Interviewer: The target is a helix-turn-helix protein from Actinomycetospora: MGRSETTETVRRNRELQRRFYGEPLGDRLRRLLGALDVSQAALAAALGVSSPMLSQLMSGRRVKIGTPAVYGRLVLLEQAVPRSALHDPAAVERLLAAVRAAEPRAPTSTSTTTQGSYDLLRTVAGPDELARAADTLDRGFPSLAGILRQAASLEAPEPGR

The starting binder is a nanobody: EVQLVESGGGLVQPGGSLRLSCAASRFPDNILFMYWVRQAPGKGLEWVSEIFTIANLTKYPDSVKGRFTISRDNAKNTLYLQMNSLRPEDTAVYYCAAATLSGEPSSFENFAYRGQGTLVTVSS

Co-folded model of the target and the binder:
Amino acid sequence: MGRSETTETVRRNRELQRRFYGEPLGDRLRRLLGALDVSQAALAAALGVSSPMLSQLMSGRRVKIGTPAVYGRLVLLEQAVPRSALHDPAAVERLLAAVRAAEPRAPTSTSTTTQGSYDLLRTVAGPDELARAADTLDRGFPSLAGILRQAASLEAPEPGR
Amino acid sequence: EVQLVESGGGLVQPGGSLRLSCAASRFPDNILFMYWVRQAPGKGLEWVSEIFTIANLTKYPDSVKGRFTISRDNAKNTLYLQMNSLRPEDTAVYYCAAATLSGEPSSFENFAYRGQGTLVTVSS
Repeated sequence: MGRSETTETVRRNRELQRRFYGEPLGDRLRRLLGALDVSQAALAAALGVSSPMLSQLMSGRRVKIGTPAVYGRLVLLEQAVPRSALHDPAAVERLLAAVRAAEPRAPTSTSTTTQGSYDLLRTVAGPDELARAADTLDRGFPSLAGILRQAASLEAPEPGR
Repeated sequence: EVQLVESGGGLVQPGGSLRLSCAASRFPDNILFMYWVRQAPGKGLEWVSEIFTIANLTKYPDSVKGRFTISRDNAKNTLYLQMNSLRPEDTAVYYCAAATLSGEPSSFENFAYRGQGTLVTVSS
């Protein structure tokens, strides 16, 4: 009975995360761990949260990232991954240090031209449509496909500016 | 393709100020760090500022900290270096450079792009 209620709570929390962040945070965070090839402890340090807090966000036991800076660092890491070859551990370490030192506010269309372009794409097509379009483009236009996937994954439930 | 063009160099007296500009024709998406580096006559390459482009986070070596300020105008794809309290040892050719995550900013081989340089002479 207790395990059933915990499982239902986690399922509901992951659905709330989908509404707030576009997908469950565990999916976003595991994708980063795979791309960066680092421990959960190293990722937590780069975001500026404890390892237990990161684990709770990944499992769905905690719904929200509590500070804008932590969410901003998550977004910075996601923006950086497609822009470089991350097979070099020294390059990954430099990236994590730069992100940890950052004090970002949530990305907005006024903050970057790239973010404004993603917002425009989201006015034309939903996340699922953008992902399907990206799949179609992979073999001929991989850079364009990457842009469409980024636009599909970056929508946050936060108010726009 | 991608071009970086520096401007704003010249002759300036000690204690003076100068602002360098670096105009980019366009940036590929793989640029995370931009730099101002300098090479004094007969010397090796020395970085004097760094910007982590997606967060506008800046760093400076102690030799210029407090005197130099890097900034970027994202709408114009232009990088700036404001140099104040200039000294004769700041005399150098200044380069705007862009790097991916690999490599240290101590060799031109570590930059994906760099400009032609602009000369700054600090002399009485």

How does it sit on the target?

Designer: It has no reliably predicted placement. All structures and binding effects here are computed estimates, untested by experiment. Residues are numbered sequentially along each chain, without an antibody scheme.

Interviewer: Does p.Ile54Leu + p.Gly103Asn, in the binder's CDR2 and CDR3 loops, strengthen or weaken the complex?

Designer: Neither old residue has contacts to go by. The pair is predicted to strengthen it, giving the best design so far. Leu54 rests against target Gln79 and Ala80, and Asn103 makes a backbone hydrogen bond to target Arg94. Leucine branches farther from the backbone than isoleucine and may fit that helical surface better, though this mutant cannot separate the two mutations.

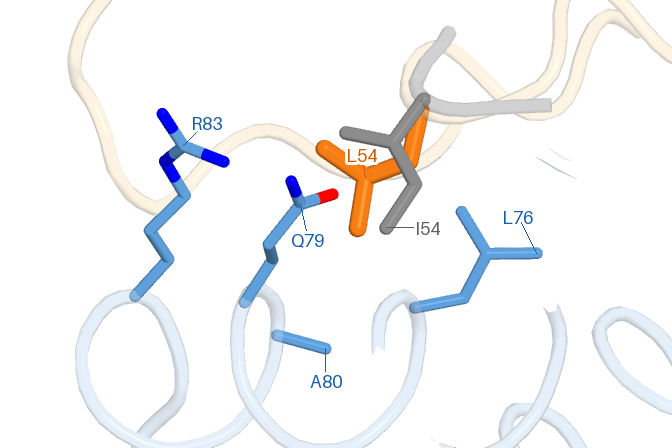
Binder p.Ile54Leu, old side chain gray and new orange, with target Leu76, Gln79, Ala80 and Arg83 in blue. Each close-up shows one of several predicted models, with close polar atoms joined by dashes; the text follows the consensus of the predictions, so the two can differ.

Interviewer: In CDR1, Phe33 lies against target Arg94 and Ala98, and Tyr35 hydrogen-bonds to that arginine. Is binding impaired by p.Phe33Leu + p.Tyr35Phe?

Designer: Yes, severely, in the prediction, and the binder has no dependable placement. Losing the ring at 33, the hydroxyl at 35, or both could be responsible.

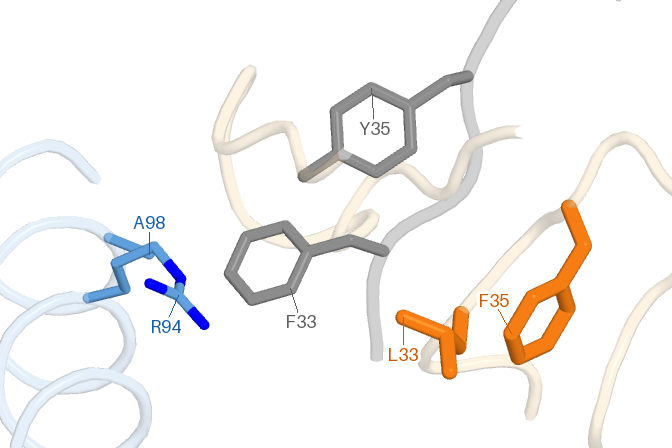
Binder p.Phe33Leu + p.Tyr35Phe with target Arg94 and Ala98.

Interviewer: Binder Phe52 contacts target Leu95, Ala98 and Val99, while Leu54 meets target Gln79 and Ala80. Good or bad for binding: p.Phe52Trp + p.Leu54Glu?

Designer: Very bad, as modeled, with no clear arrangement. Tryptophan may crowd the hydrophobic patch, and glutamate puts a charge where a nonpolar side chain fits.

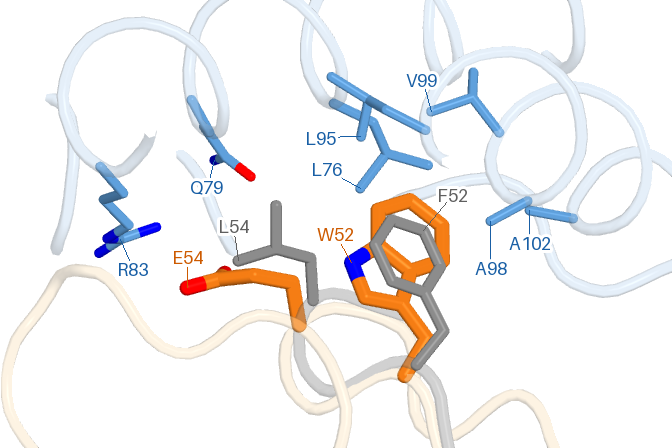
Binder p.Phe52Trp + p.Leu54Glu, overlaid on the earlier pose, with target Gln79, Leu95, Ala98 and Val99.

Interviewer: Binder Asn103 has that backbone bond to target Arg94. What is the expected outcome of p.Asn103Gly?

Designer: Likely comparable to the best design so far, which keeps Asn103. Glycine makes the same bond, so the side chain seems dispensable. This mutant differs from the start only by Leu54, which points to that leucine for the earlier gain.

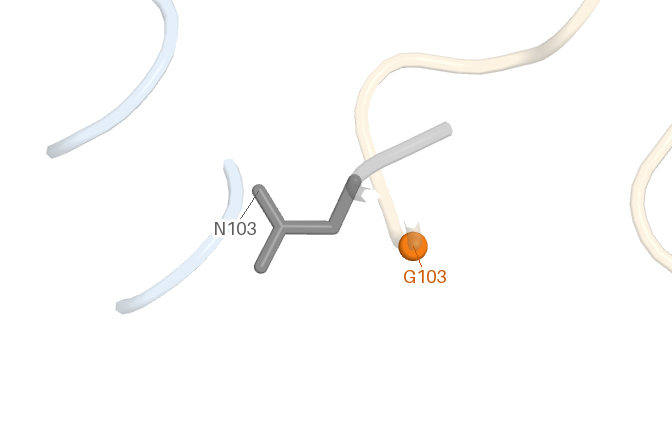
Binder p.Asn103Gly, with the old binder overlaid on the new pose.

Interviewer: Back to Phe52, on target Leu95, Ala98 and Val99. With p.Phe52Tyr, is binding tightened or loosened?

Designer: Greatly loosened, by the look of the prediction, and no trustworthy pose remains. Tyrosine adds only a hydroxyl, so this patch probably lacks the room or the polar partner for one.

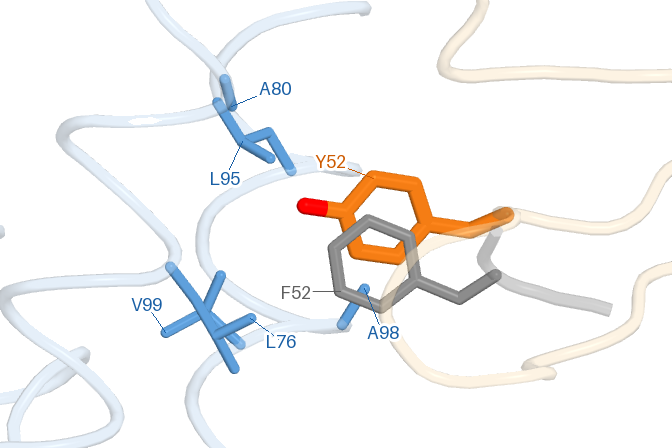
Binder p.Phe52Tyr with target Leu76, Ala80, Leu95, Ala98 and Val99.

Interviewer: Leu57, in CDR2, touches target Ala101. My colleague thinks p.Leu57Ser binds more poorly than the best design so far. Is that true?

Designer: No, it is predicted to bind far more strongly, and it is carried forward. Ser57 sits against target Ala102, in a loop. A small polar residue may be easier to accommodate there, but the contacts alone don't explain so large a gain.

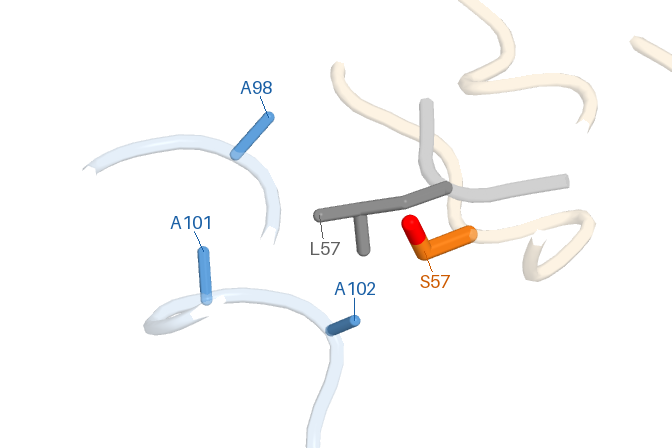
Binder p.Leu57Ser with target Ala98, Ala101 and Ala102.

Interviewer: Asp29, in CDR1, leans on target Arg83. Leu101, in CDR3, contacts target Ala91, Arg94 and Leu95, with a backbone hydrogen bond to Arg94. Does p.Asp29Leu + p.Leu101Phe strengthen or weaken the complex?

Designer: It weakens the modeled complex considerably. The binder shifts, Leu29 only grazes target Arg83, and Phe101 meets target Ser84 and Ala91. Binder Ser57 leaves target Ala102, and binder Glu104 loses its salt bridge to target Arg94. The ring may be too bulky, or removing a negative charge beside arginine may hurt.

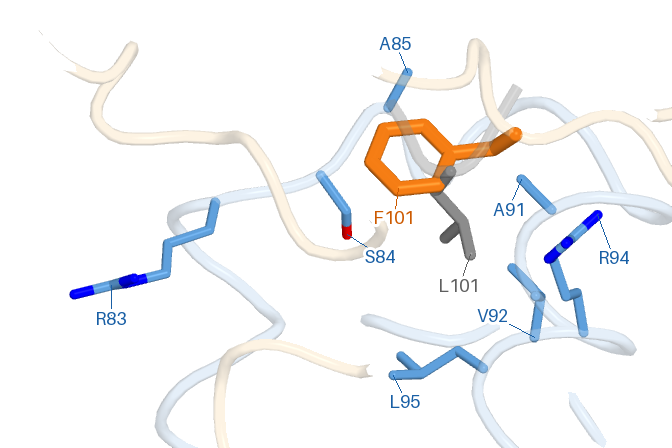
Binder p.Leu101Phe with target Ser84, Ala91, Arg94 and Leu95.

Interviewer: In CDR1, Leu32 rests on target Arg83, and Phe33 on target Ala98. Is binding impaired by p.Leu32Gln + p.Phe33Trp?

Designer: Yes, heavily, according to the prediction, which cannot place the binder reliably. Added polarity at 32 or added bulk at 33 could spoil the packing.

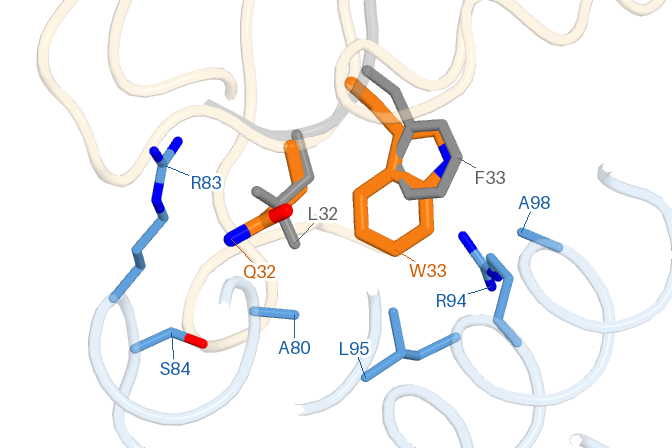
Binder p.Leu32Gln + p.Phe33Trp with target Arg83, Arg94, Leu95 and Ala98.

Interviewer: Leu32 has that same contact, while Ser102, in CDR3, just brushes target Ala85, Ala91 and Arg94. Good or bad: p.Leu32Arg + p.Ser102Trp?

Designer: Predicted to be very bad. In a shifted pose, Arg32 touches target Ala80 and hydrogen-bonds to its backbone and that of Gln79, while Trp102 meets target Pro82 and Leu86. Binder Phe33 gains contact with target Arg94, and Ser57 bonds to the target's Ala98 backbone, but Asp29 leaves target Arg83. The larger residues may force a poorer fit that new contacts cannot redeem.

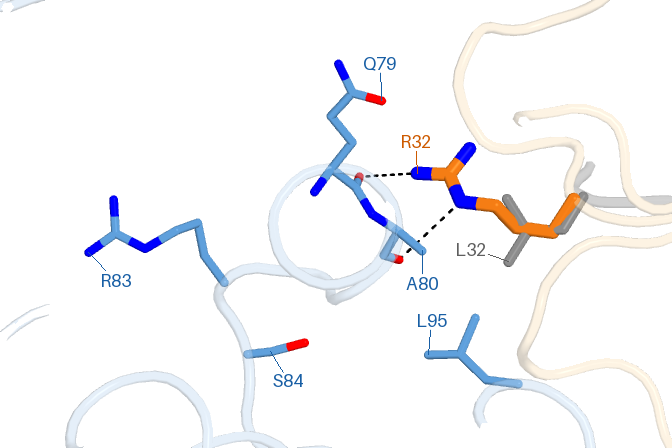
Binder p.Leu32Arg with target Gln79, Ala80 and Arg83.

Interviewer: Binder Leu54 lies on target Gln79 and Ala80, and Asn103 now only skims target Arg94. What do you expect from p.Leu54Tyr + p.Asn103Leu?

Designer: Binding is expected to be much poorer than in the best design so far, with no settled placement. Since 103 tolerates glycine, I suspect tyrosine is too large against the helix, but the new leucine could contribute.

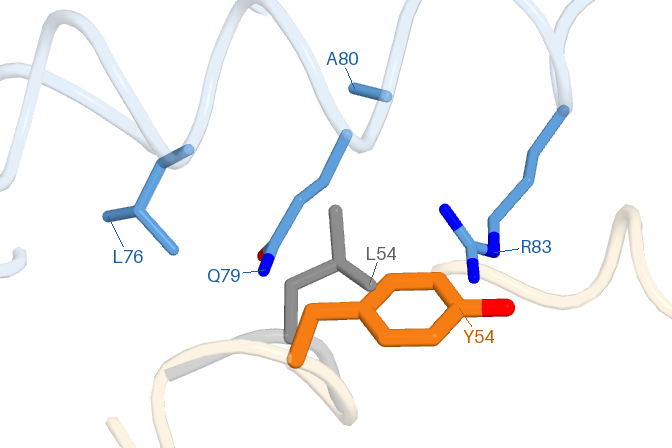
Binder p.Leu54Tyr, overlaid on the earlier pose, with target Leu76, Gln79, Ala80 and Arg83.

Interviewer: In CDR3, Glu104 forms a salt bridge with target Arg94, which Pro105 touches lightly. Does p.Glu104Gln + p.Pro105Gln tighten or loosen binding?

Designer: It loosens it sharply, as computed. Gln104 grazes target Asp88, and Gln105 has no lasting contact. Target Arg94 gains packing from binder Phe33 and a hydrogen bond from Tyr35, but loses its backbone bond with binder Leu101. The glutamines may unsettle how the loop meets that arginine.

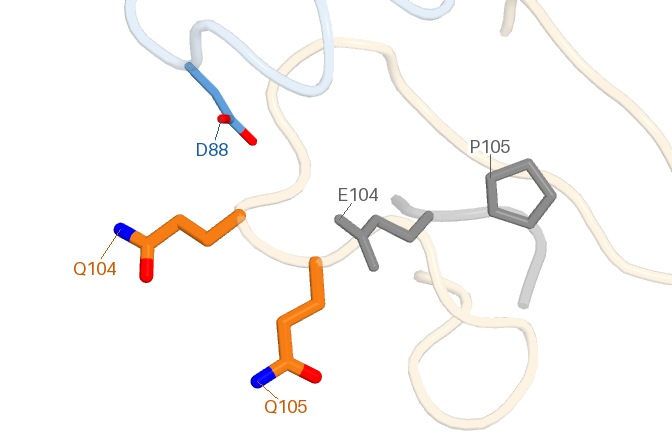
Binder p.Glu104Gln + p.Pro105Gln with target Asp88, the old binder overlaid on the new pose.

Interviewer: Binder Leu101 nestles among target Ala91, Arg94 and Leu95. Is my colleague right that p.Leu101Met binds more poorly?

Designer: Yes, far more poorly, in the prediction. Met101 holds no consistent contact and the binder moves, taking Asp29 and Leu32 off target Arg83, and Ala55 off target Leu76. Methionine is hydrophobic too, so leucine's compact, branched shape probably anchors the pose.

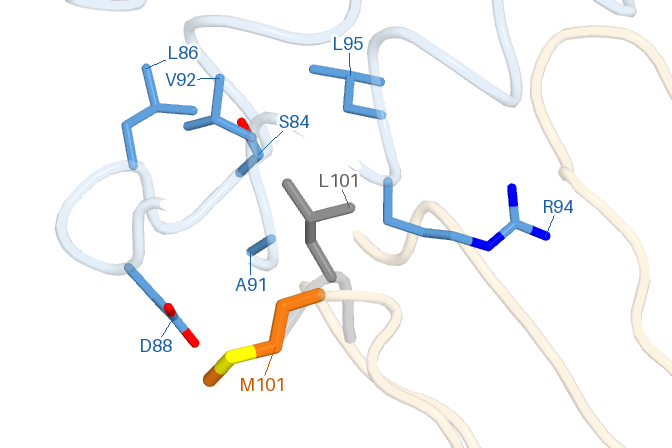
Binder p.Leu101Met with target Ser84, Ala91, Arg94 and Leu95.

Interviewer: With Leu101 in that niche and Asn103 skimming target Arg94, does p.Leu101Glu + p.Asn103Gln strengthen or weaken the complex?

Designer: It is predicted to weaken it greatly. Glu101 only brushes target Ser84 and Ala85, and Asp29 loses target Arg83. Gln103 makes a backbone bond to target Arg94, Ser102 packs against that arginine, and Leu32 reaches target Ala80. Those gains apparently cannot offset trading a nonpolar anchor for a charge.

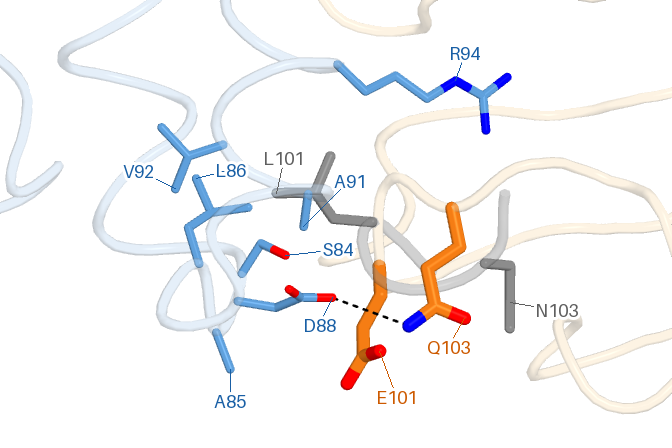
Binder p.Leu101Glu + p.Asn103Gln with target Ser84, Ala85, Ala91 and Arg94.

Interviewer: Starting from those same residues and contacts, is binding impaired by p.Leu101Tyr + p.Asn103Leu?

Designer: Yes, badly, as modeled. The pose changes, and neither new residue keeps hold of the target. Asp29 parts from target Arg83, and Glu104 from target Arg94. Tyrosine, like phenylalanine, may not fit leucine's space, although neither ring appears as a lone mutation.

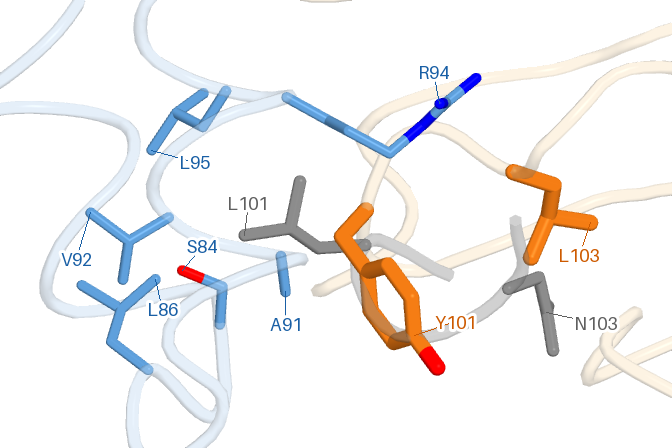
Binder p.Leu101Tyr + p.Asn103Leu with target Ala91, Arg94 and Leu95.

Interviewer: Binder Phe52 now contacts target Ala98 and Val99, and Ser102 brushes target Ala85, Ala91 and Arg94. Good or bad: p.Phe52Tyr + p.Ser102Gln?

Designer: Very bad for predicted binding, with the placement uncertain. Tyr52 does that alone, so this says little about glutamine at 102.

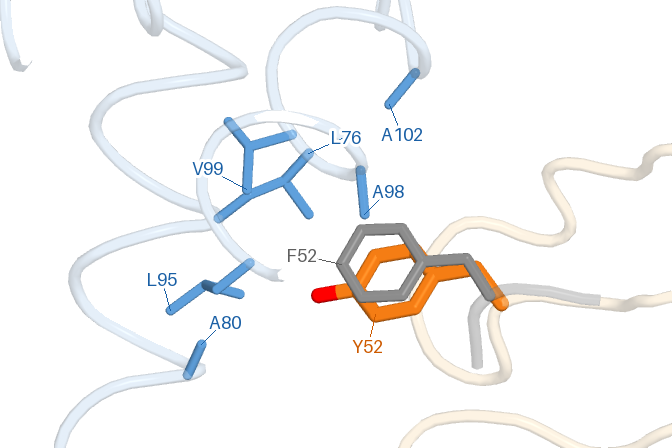
Binder p.Phe52Tyr, overlaid on the earlier pose, with target Leu95, Ala98 and Val99.

Interviewer: Binder Glu104 still bridges to target Arg94, with Pro105 grazing it. What is the expected outcome of p.Glu104Ala + p.Pro105Gly?

Designer: Likely improved, and this becomes the best design so far. Both new residues touch target Arg94 only lightly, so the salt bridge is not essential. Small residues may let the loop settle in a way the glutamines don't, but the contacts don't explain the gain, and neither mutation can take sole credit.

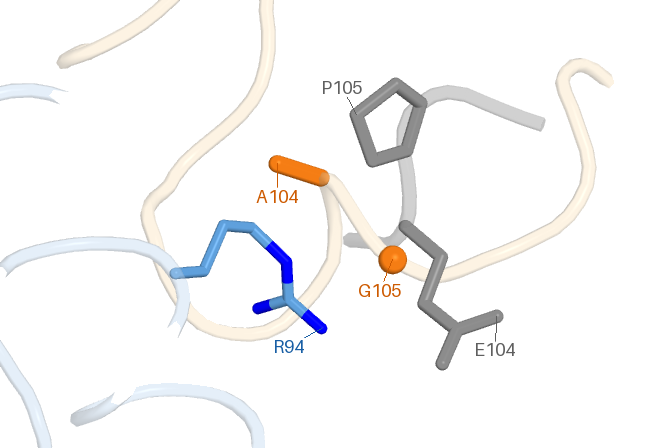
Binder p.Glu104Ala + p.Pro105Gly with target Arg94.

Interviewer: Here binder Phe52 covers target Leu95, Ala98 and Val99, and Ser102 skims target Ala85 and Arg94. With p.Phe52Leu + p.Ser102Asp, is binding tightened or loosened?

Designer: Much loosened, going by the prediction, and no convincing pose emerges. Leucine may cover the patch less fully than a ring, though the new charge at 102 could also matter.

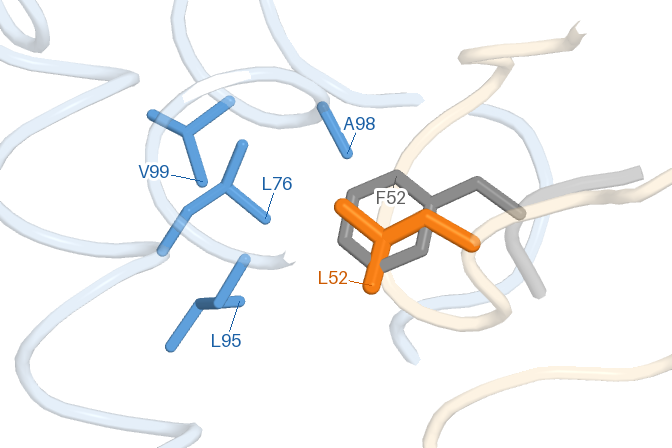
Binder p.Phe52Leu with target Leu76, Leu95, Ala98 and Val99.

Interviewer: Binder Leu32 rests on target Arg83, and Phe52 on the same hydrophobic patch. My colleague expects p.Leu32Ile + p.Phe52Tyr to bind more poorly. Do you agree?

Designer: Yes, predicted binding is far poorer, with no assured placement. The tyrosine is explanation enough, leaving isoleucine's effect unknown.

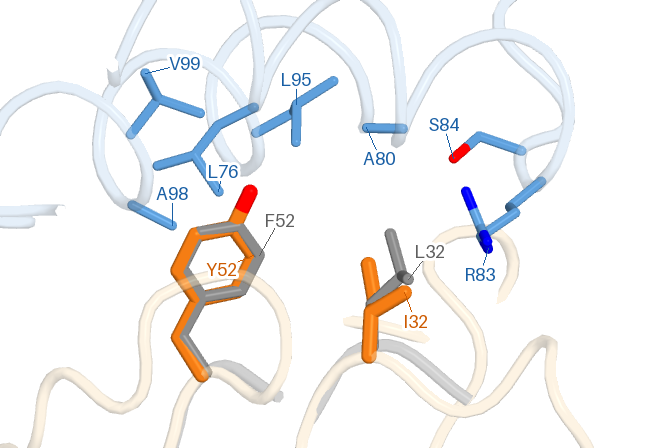
Binder p.Leu32Ile + p.Phe52Tyr, overlaid on the earlier pose, with target Arg83, Leu95, Ala98 and Val99.

Interviewer: Which design is best overall?

Designer: The one carrying p.Ile54Leu + p.Leu57Ser + p.Gly103Asn + p.Glu104Ala + p.Pro105Gly. It has a confidently modeled interface and is predicted to bind far better than the start: EVQLVESGGGLVQPGGSLRLSCAASRFPDNILFMYWVRQAPGKGLEWVSEIFTLANSTKYPDSVKGRFTISRDNAKNTLYLQMNSLRPEDTAVYYCAAATLSNAGSSFENFAYRGQGTLVTVSS

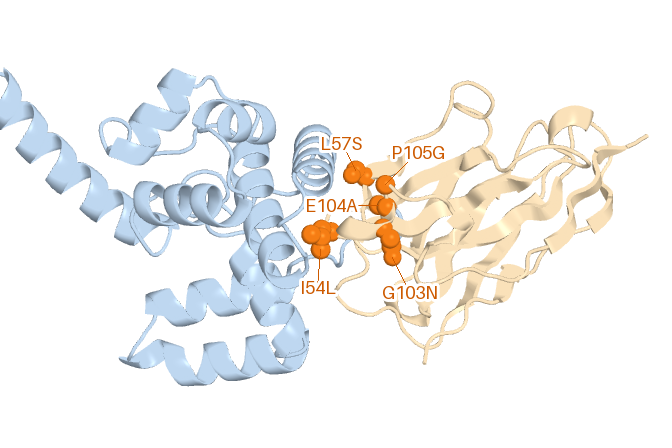
The final complex, target pale blue and binder pale orange, with side chains that differ from the start as orange spheres.

Interviewer: What does this target want from a binder?

Designer: The predictions favor closely fitted nonpolar side chains against its helices. The clearest cases are binder Phe52 on target Leu95, Ala98 and Val99; Leu54 on target Gln79 and Ala80; and Leu101 among target Ser84, Ala91, Arg94 and Leu95, with its backbone bond to Arg94. Around these, binder Asp29 and Leu32 meet target Arg83, Phe33 meets target Ala98, and Ala55 meets target Leu76.

They also favor small residues nearby in the binder: serine at 57, and alanine with glycine at 104 and 105, even at the cost of a salt bridge. They argue against a hydroxyl on the ring at 52 and against methionine at 101. Less certainly, since those mutations come in pairs, they argue against extra bulk or charge at 32, 54 and 101.